Student: The target is a bacterial DUF2750 domain-containing protein: MQVSPVYKPISKDLFLKVGLFKSMMYCGVLWGLYKDGWAMSRHQDDPIFPFWLSAAHAERYVKAYWPNYTVRKIDPKDFNNALLPTLQRLNVIPALYTAKGLKVKLTALQMSQFFFSSQTLHFI

The starting binder is a nanobody: QVQLVESGGGLVQPGGSLRLSCAASGITGSRYEMGWYRQAPGKQRELVARSTADGTLDYADSVKGRFTISRDNDKSTVYLQMNSLKPEDTAVYYCNIFYVDSKEGRLKVSWGQGTQVTVSS

Structure prediction before any mutation:
Amino acid sequence: MQVSPVYKPISKDLFLKVGLFKSMMYCGVLWGLYKDGWAMSRHQDDPIFPFWLSAAHAERYVKAYWPNYTVRKIDPKDFNNALLPTLQRLNVIPALYTAKGLKVKLTALQMSQFFFSSQTLHFI
Amino acid sequence: QVQLVESGGGLVQPGGSLRLSCAASGITGSRYEMGWYRQAPGKQRELVARSTADGTLDYADSVKGRFTISRDNDKSTVYLQMNSLKPEDTAVYYCNIFYVDSKEGRLKVSWGQGTQVTVSS
């Protein structure tokens, strides 16, 4: 396994998921849940920042699990340039969710590299 | 909810010093970072200095060696010691806090009202 400074190989399944979601994230708007602050969760003792690629998926999730939160836009550039670095410093893990919950959990650095960098990921 | 009160701004001559204070109330956990930002007229707000819970300190290149951020956790206060002030340091200085509210399960930000720093002869 060869690792560039902030880069590592990923499994075939994750590689395909990242490739599919990368164009959706880059070309679209991200969504979070908001109620006097951004919703957070926990997964395996990690504090999680959940976000969605679809307002409809976020709205279905909030109706099922998080009453009284609203779905709020996150500009992808603000997400990568401000939010992800802050999450990294706070040791909070960004996680891509669907209507049914967590789909992809990556560190803030990995999320930035895989979804907002021009670097090619290596398939293993 | 965390609230912030800044103080310590003012008018000084070039080469002078000021110490800014930012007192926070309502902090209930250890997952937070506090920082100082500034905004000069006609410019975007920019980071000046940041202090994280693990003690990491970040500075803008333009202030390295002249400004020092410090934290008094017992008083929930962050300070910005500004030495060798230059006219280009003139701006409104804002304190902020990004924090995890573990009881409510939220990531939040709060900003102070700002304090004016003016450096002129």

Tutor: Every structure and outcome here is computed, and none has been confirmed by experiment.

Student: Numbering each chain sequentially, the first variant has tyrosine in place of Phe98 and asparagine in place of Arg106, in the binder's CDR3. Phe98 rests on target Thr86, while Arg106 lies against target Gly37 and hydrogen-bonds to the Lys35 backbone and Tyr69. True or false: predicted binding is weaker than for the parent, our starting design.

Tutor: True, far weaker. No reliable pose emerges. Asparagine may be too short to span arginine's contacts, though the tyrosine could also be responsible.

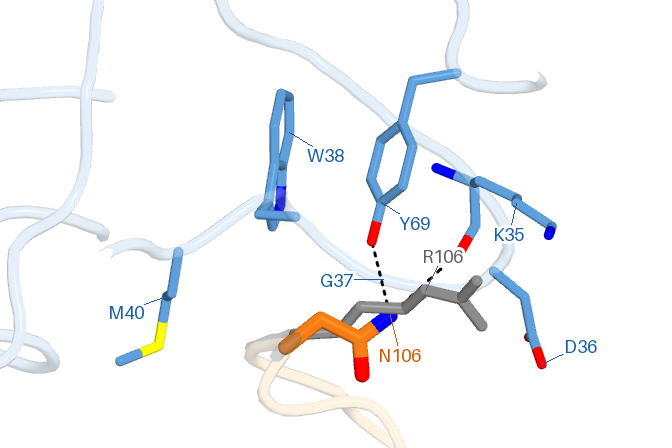
Asparagine in place of Arg106 near target Lys35, Gly37 and Tyr69, with the old side chain gray, the new one orange and target residues blue. Throughout, dashed lines are the polar contacts of just the one model drawn; only those that persist from model to model count as bonds in the text.

Student: Next come aspartate in place of Thr52, which leans on target Arg89 from CDR2, and lysine in place of Phe98, against target Thr86. Is predicted binding lower or higher?

Tutor: Much higher, so this becomes the parent. Lys98 still meets Thr86, and Asp52 only grazes Arg89. The binder's Arg31 now lies against target Leu90 and Asn91, trading a hydrogen bond to Asn91's backbone for one to Arg89's. Aspartate may ease repulsion between binder Arg50 and target Arg89, but neither swap can be credited alone.

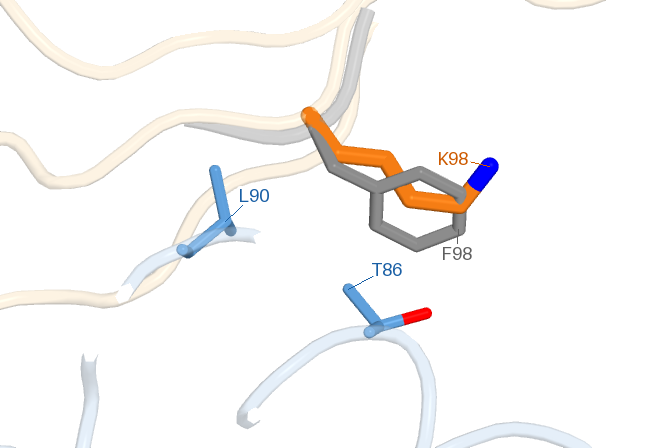
Lysine in place of Phe98, beside target Thr86 and Leu90.

Student: What is the predicted impact of phenylalanine in place of both Tyr32 and Tyr99, which each brush target Leu90?

Tutor: Binding strength decreases. Phe99 still brushes Leu90, but Phe32 drifts out of contact, binder Arg31 stops packing on Leu90, and binder Lys98 nears the target's positive Arg89. The lost hydroxyls may help position the loops, though such light contacts explain little.

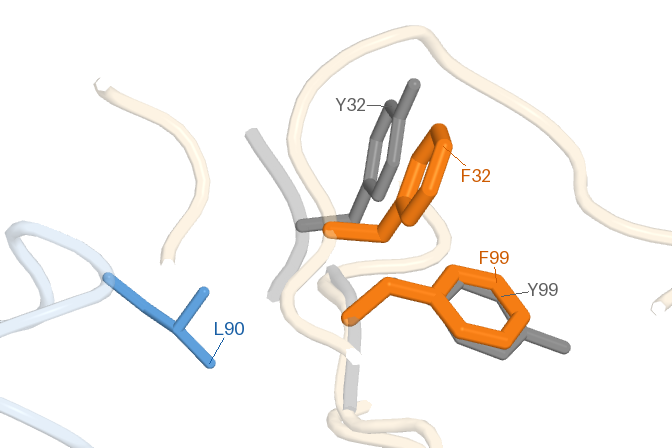
Phenylalanine in place of Tyr99 and Tyr32, near target Leu90.

Student: Take aspartate in place of Glu33, arginine in place of Lys98, proline in place of Glu104 and lysine in place of Leu107. On the target, Glu33 forms a salt bridge with Arg89, Lys98 meets Thr86 and Glu104 grazes Tyr69. Leu107 nestles against Trp38, Met40 and Phe49, pairing backbones with Trp38. Is the binder expected to be less effective?

Tutor: Yes, far less, with no dependable placement. A charge on that hydrophobic patch is a likely cost, and shortening the acid could strain the salt bridge, but the effects are entangled.

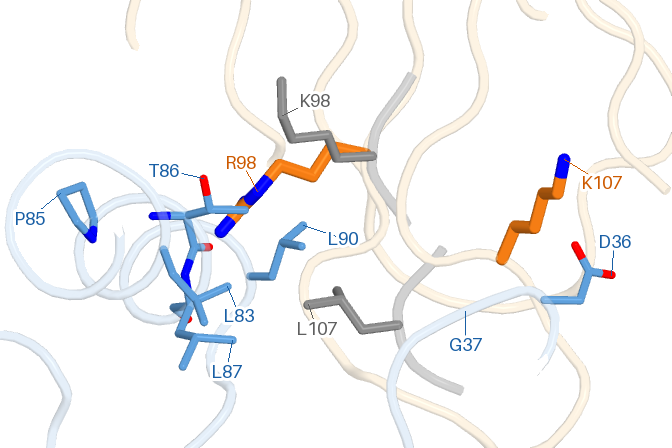
Lysine in place of Leu107 and arginine in place of Lys98, overlaid on the parent's pose near target Leu83, Thr86 and Leu87.

Student: Now glycine in place of Asp54 and Lys108, and glutamate in place of Lys103 and Gly105. Asp54 and Lys103 have no lasting target contact, Gly105 pairs backbones with target Met40, and Lys108 forms a salt bridge with target Asp36. Is this variant predicted to bind more tightly?

Tutor: No, less tightly. Glu105 keeps the backbone bond, and positions 54 and 103 stay clear. Binder Val100 gains target Leu90, but Gly108 loses Asp36 and binder Arg31 gives up much of its hold. The missing salt bridge plausibly contributes.

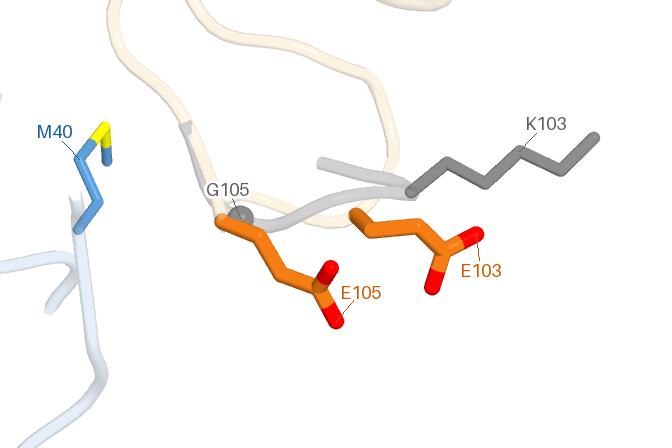
Glutamate in place of Gly105 and Lys103, with target Met40.

Student: How does predicted affinity compare with glutamate in place of Arg106 and tyrosine in place of Lys108? The old residues engage target Lys35, Gly37 and Tyr69, and target Asp36, respectively.

Tutor: It falls far short of the parent. Glu106 hydrogen-bonds to Tyr69 and the Gly37 backbone but sits near the negative Asp36. Tyr108 lies on Asp36 and Gly37 without a salt bridge, and binder Arg31 lets go of target Leu90. Contacts remain plentiful, so charge mismatch is a likely problem.

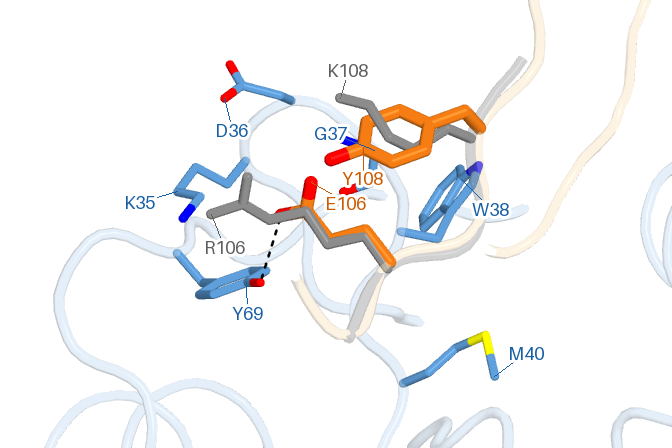
Glutamate in place of Arg106 and tyrosine in place of Lys108, near target Lys35, Asp36 and Tyr69.

Student: Consider lysine in place of Arg31, serine in place of Glu33, and leucine in place of Tyr32 and Arg106. Arg31 hydrogen-bonds to the target backbone at Arg89 and Leu90, Tyr32 skims Leu90, Glu33 pairs with Arg89, and Arg106 bonds to Lys35 and Tyr69. True or false: modelled binding weakens.

Tutor: True, greatly, and the binder's position becomes uncertain. Serine cannot form a salt bridge, nor leucine's side chain a hydrogen bond, so both CDR1 and CDR3 probably lose anchors.

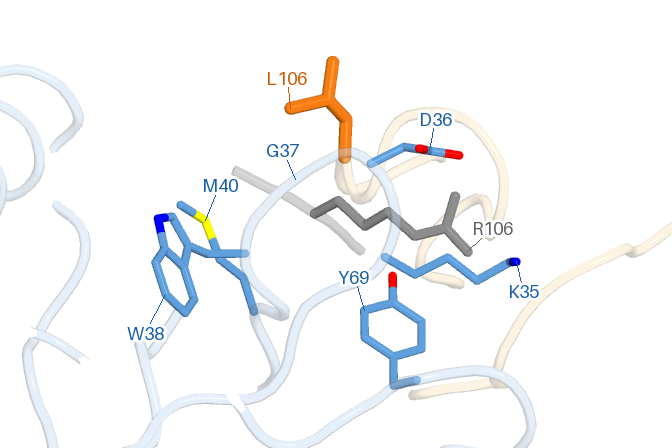
Leucine in place of Arg106, near target Lys35, Gly37 and Tyr69.

Student: With leucine in place of Ala53, which grazes target Arg89, and serine in place of Tyr99, which grazes target Leu90, is computed binding lower or higher?

Tutor: Much lower. Binder Leu53 and Val100 now pack on Leu90, while Ser99 only skims it. Binder Arg31 slips off Leu90, moving a backbone bond from target Arg89 to Asn91. Leucine may crowd Arg31, or the lost ring may leave CDR3 less supported.

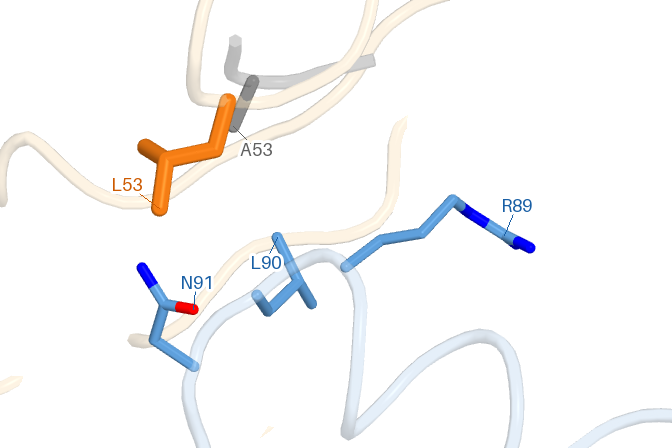
Leucine in place of Ala53, beside target Arg89, Leu90 and Asn91.

Student: Identify the predicted effect of alanine in place of Arg31, which holds target Arg89, Leu90 and Asn91, and asparagine in place of Asp52, at the edge of Arg89.

Tutor: Binding strength drops sharply, and the binder shifts. Ala31 keeps no contact, Asn52 brushes target Arg42 instead, and CDR3 loses packing on target Gly37 and Trp38. Arginine's bonds to the helix end probably steady the pose, though the lost negative charge may matter too.

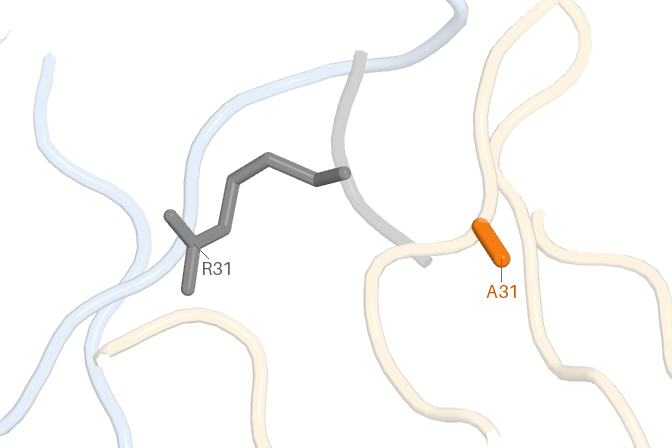
Alanine in place of Arg31, with the parent overlaid on the new pose and no target residue near enough to draw.

Student: Does arginine in place of Tyr32, by target Leu90, with glycine in place of Leu107, on target Trp38, Met40 and Phe49, make the modelled binder less effective?

Tutor: Yes, much less, and no trustworthy complex forms. Glycine presumably leaves the hydrophobic patch unfilled and loosens the loop, although Arg32 could share the blame.

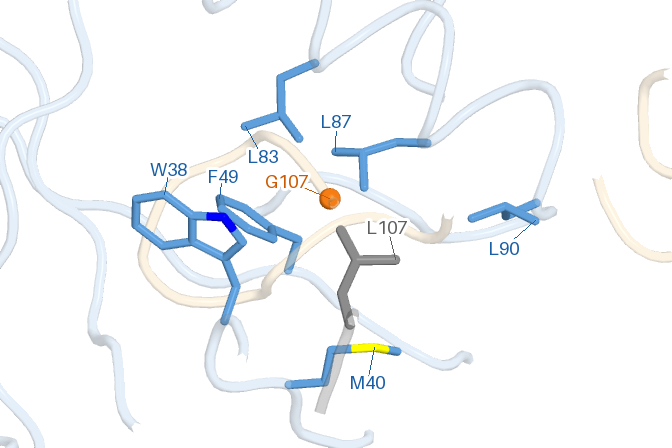
Glycine in place of Leu107, overlaid on the parent's pose near target Trp38, Met40 and Phe49.

Student: Here we have tryptophan in place of Glu33, glutamate in place of Asp52 and Lys98, and asparagine in place of Lys108. Glu33 and Lys108 form salt bridges with target Arg89 and Asp36, Asp52 skims Arg89, and Lys98 touches target Thr86. Is tighter binding predicted?

Tutor: No, far weaker binding, without a convincing pose. Neither tryptophan nor asparagine can sustain a salt bridge, which may be explanation enough.

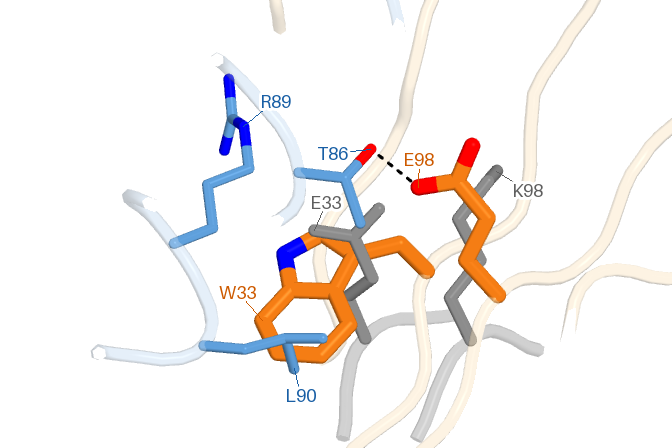
Glutamate in place of Lys98 and tryptophan in place of Glu33, near target Thr86, Arg89 and Leu90.

Student: How does expected affinity compare with tryptophan in place of Glu33, the partner of target Arg89, and phenylalanine in place of Gly105, backbone-bonded to target Met40?

Tutor: It falls well below the parent's, and the docking is unresolved. Losing the acid may be costly. Position 105 kept its backbone bond as glutamate, so glycine is not required for that, though a ring might crowd the site.

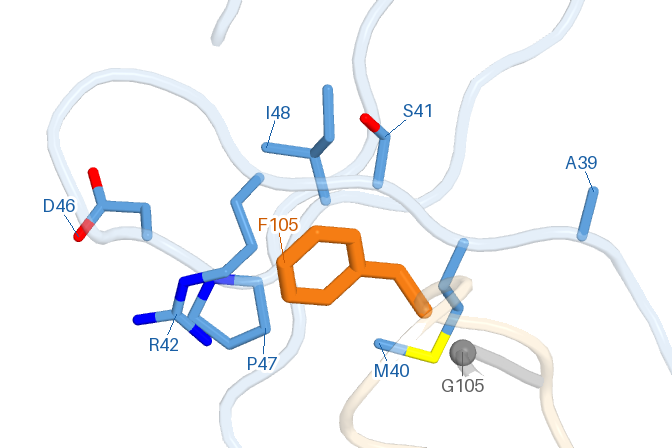
Phenylalanine in place of Gly105, overlaid on the parent's pose near target Ala39, Met40 and Ser41.

Student: Next are isoleucine in place of Thr28, leucine in place of Ser30, arginine in place of Lys103 and phenylalanine in place of Val109. None of the old residues touches the target consistently. True or false: predicted binding is weaker.

Tutor: False, it is tighter, and this becomes the parent. Phe109 reaches target Thr86, while the other new residues stay clear. Binder Val100 gains target Leu90, and binder Leu107 stops packing on Trp38. The ring may extend packing along the target helix, but no variant isolates it.

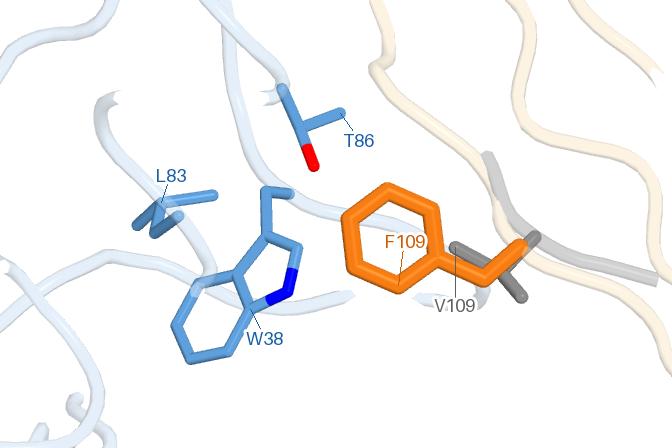
Phenylalanine in place of Val109, near target Trp38, Leu83 and Thr86.

Student: Is predicted binding lower or higher with valine in place of Arg31, which grips the target at Arg89 to Asn91, and asparagine in place of Arg106, bonded to target Lys35 and Tyr69?

Tutor: Far lower, with no credible pose. Both shorter side chains probably fail to reach the arginines' hydrogen-bond partners.

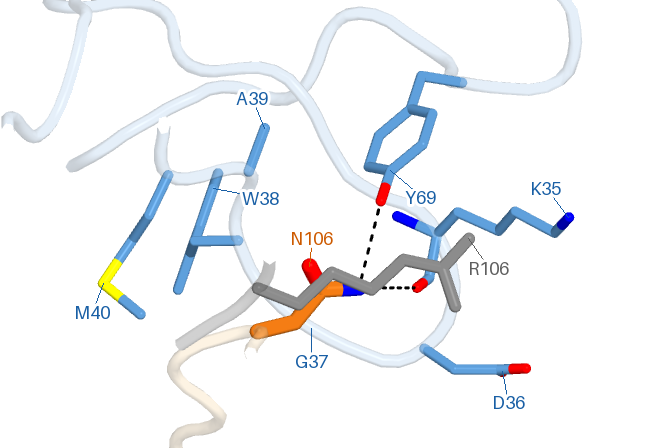
Asparagine in place of Arg106, near target Lys35, Gly37 and Tyr69.

Student: What is the computed impact of threonine in place of both Lys98, on target Thr86, and Arg106, bonded to target Lys35 and Tyr69?

Tutor: Binding strength decreases greatly. Thr98 merely brushes Thr86 and Leu90, and Thr106 rests on Gly37 and Trp38 without arginine's hydrogen bonds. Binder Lys108 adds a bond to the target's Asp36 backbone, but binder Arg31 releases Leu90. Threonine seems to lack the reach.

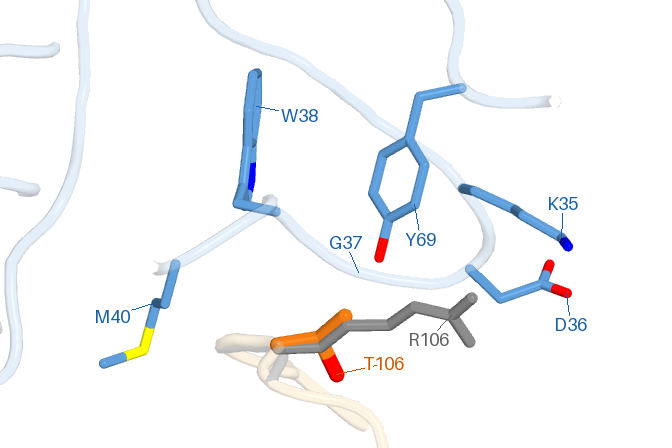
Threonine in place of Arg106, near target Gly37, Trp38 and Tyr69.

Student: Which design comes out best, and what does this target want?

Tutor: The best carries Ile28, Leu30, Asp52, Lys98, Arg103 and Phe109, and is predicted to bind far better than the start, in a confident pose: QVQLVESGGGLVQPGGSLRLSCAASGIIGLRYEMGWYRQAPGKQRELVARSDADGTLDYADSVKGRFTISRDNDKSTVYLQMNSLKPEDTAVYYCNIKYVDSREGRLKFSWGQGTQVTVSS

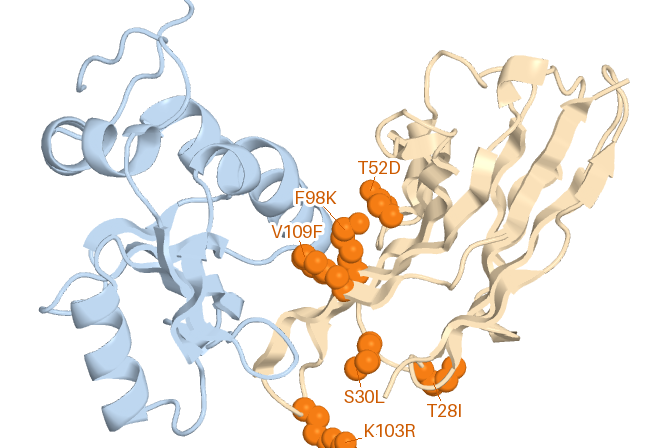
The final complex, with the target pale blue, the binder pale orange and side chains that differ from the start as orange spheres.

Tutor: At the target's helix end, the predictions favor binder Arg31 for backbone hydrogen bonds, an acid at 33 for target Arg89, and Lys98 and Phe109 against target Thr86, with Asp52 nearby. Along the target loop from Lys35 to Met40, they favor backbone pairing through binder positions 105 and 107, hydrophobic Val100 and Leu107 against Met40, a long hydrogen-bond donor in Arg106, and positive Lys108 opposite Asp36.

They disfavor shortening the two anchoring arginines, breaking either salt bridge, placing an acid at 106, putting a charge or glycine at 107, and replacing Tyr32 or Tyr99. Since the swaps always come in groups, each single-position preference remains an inference.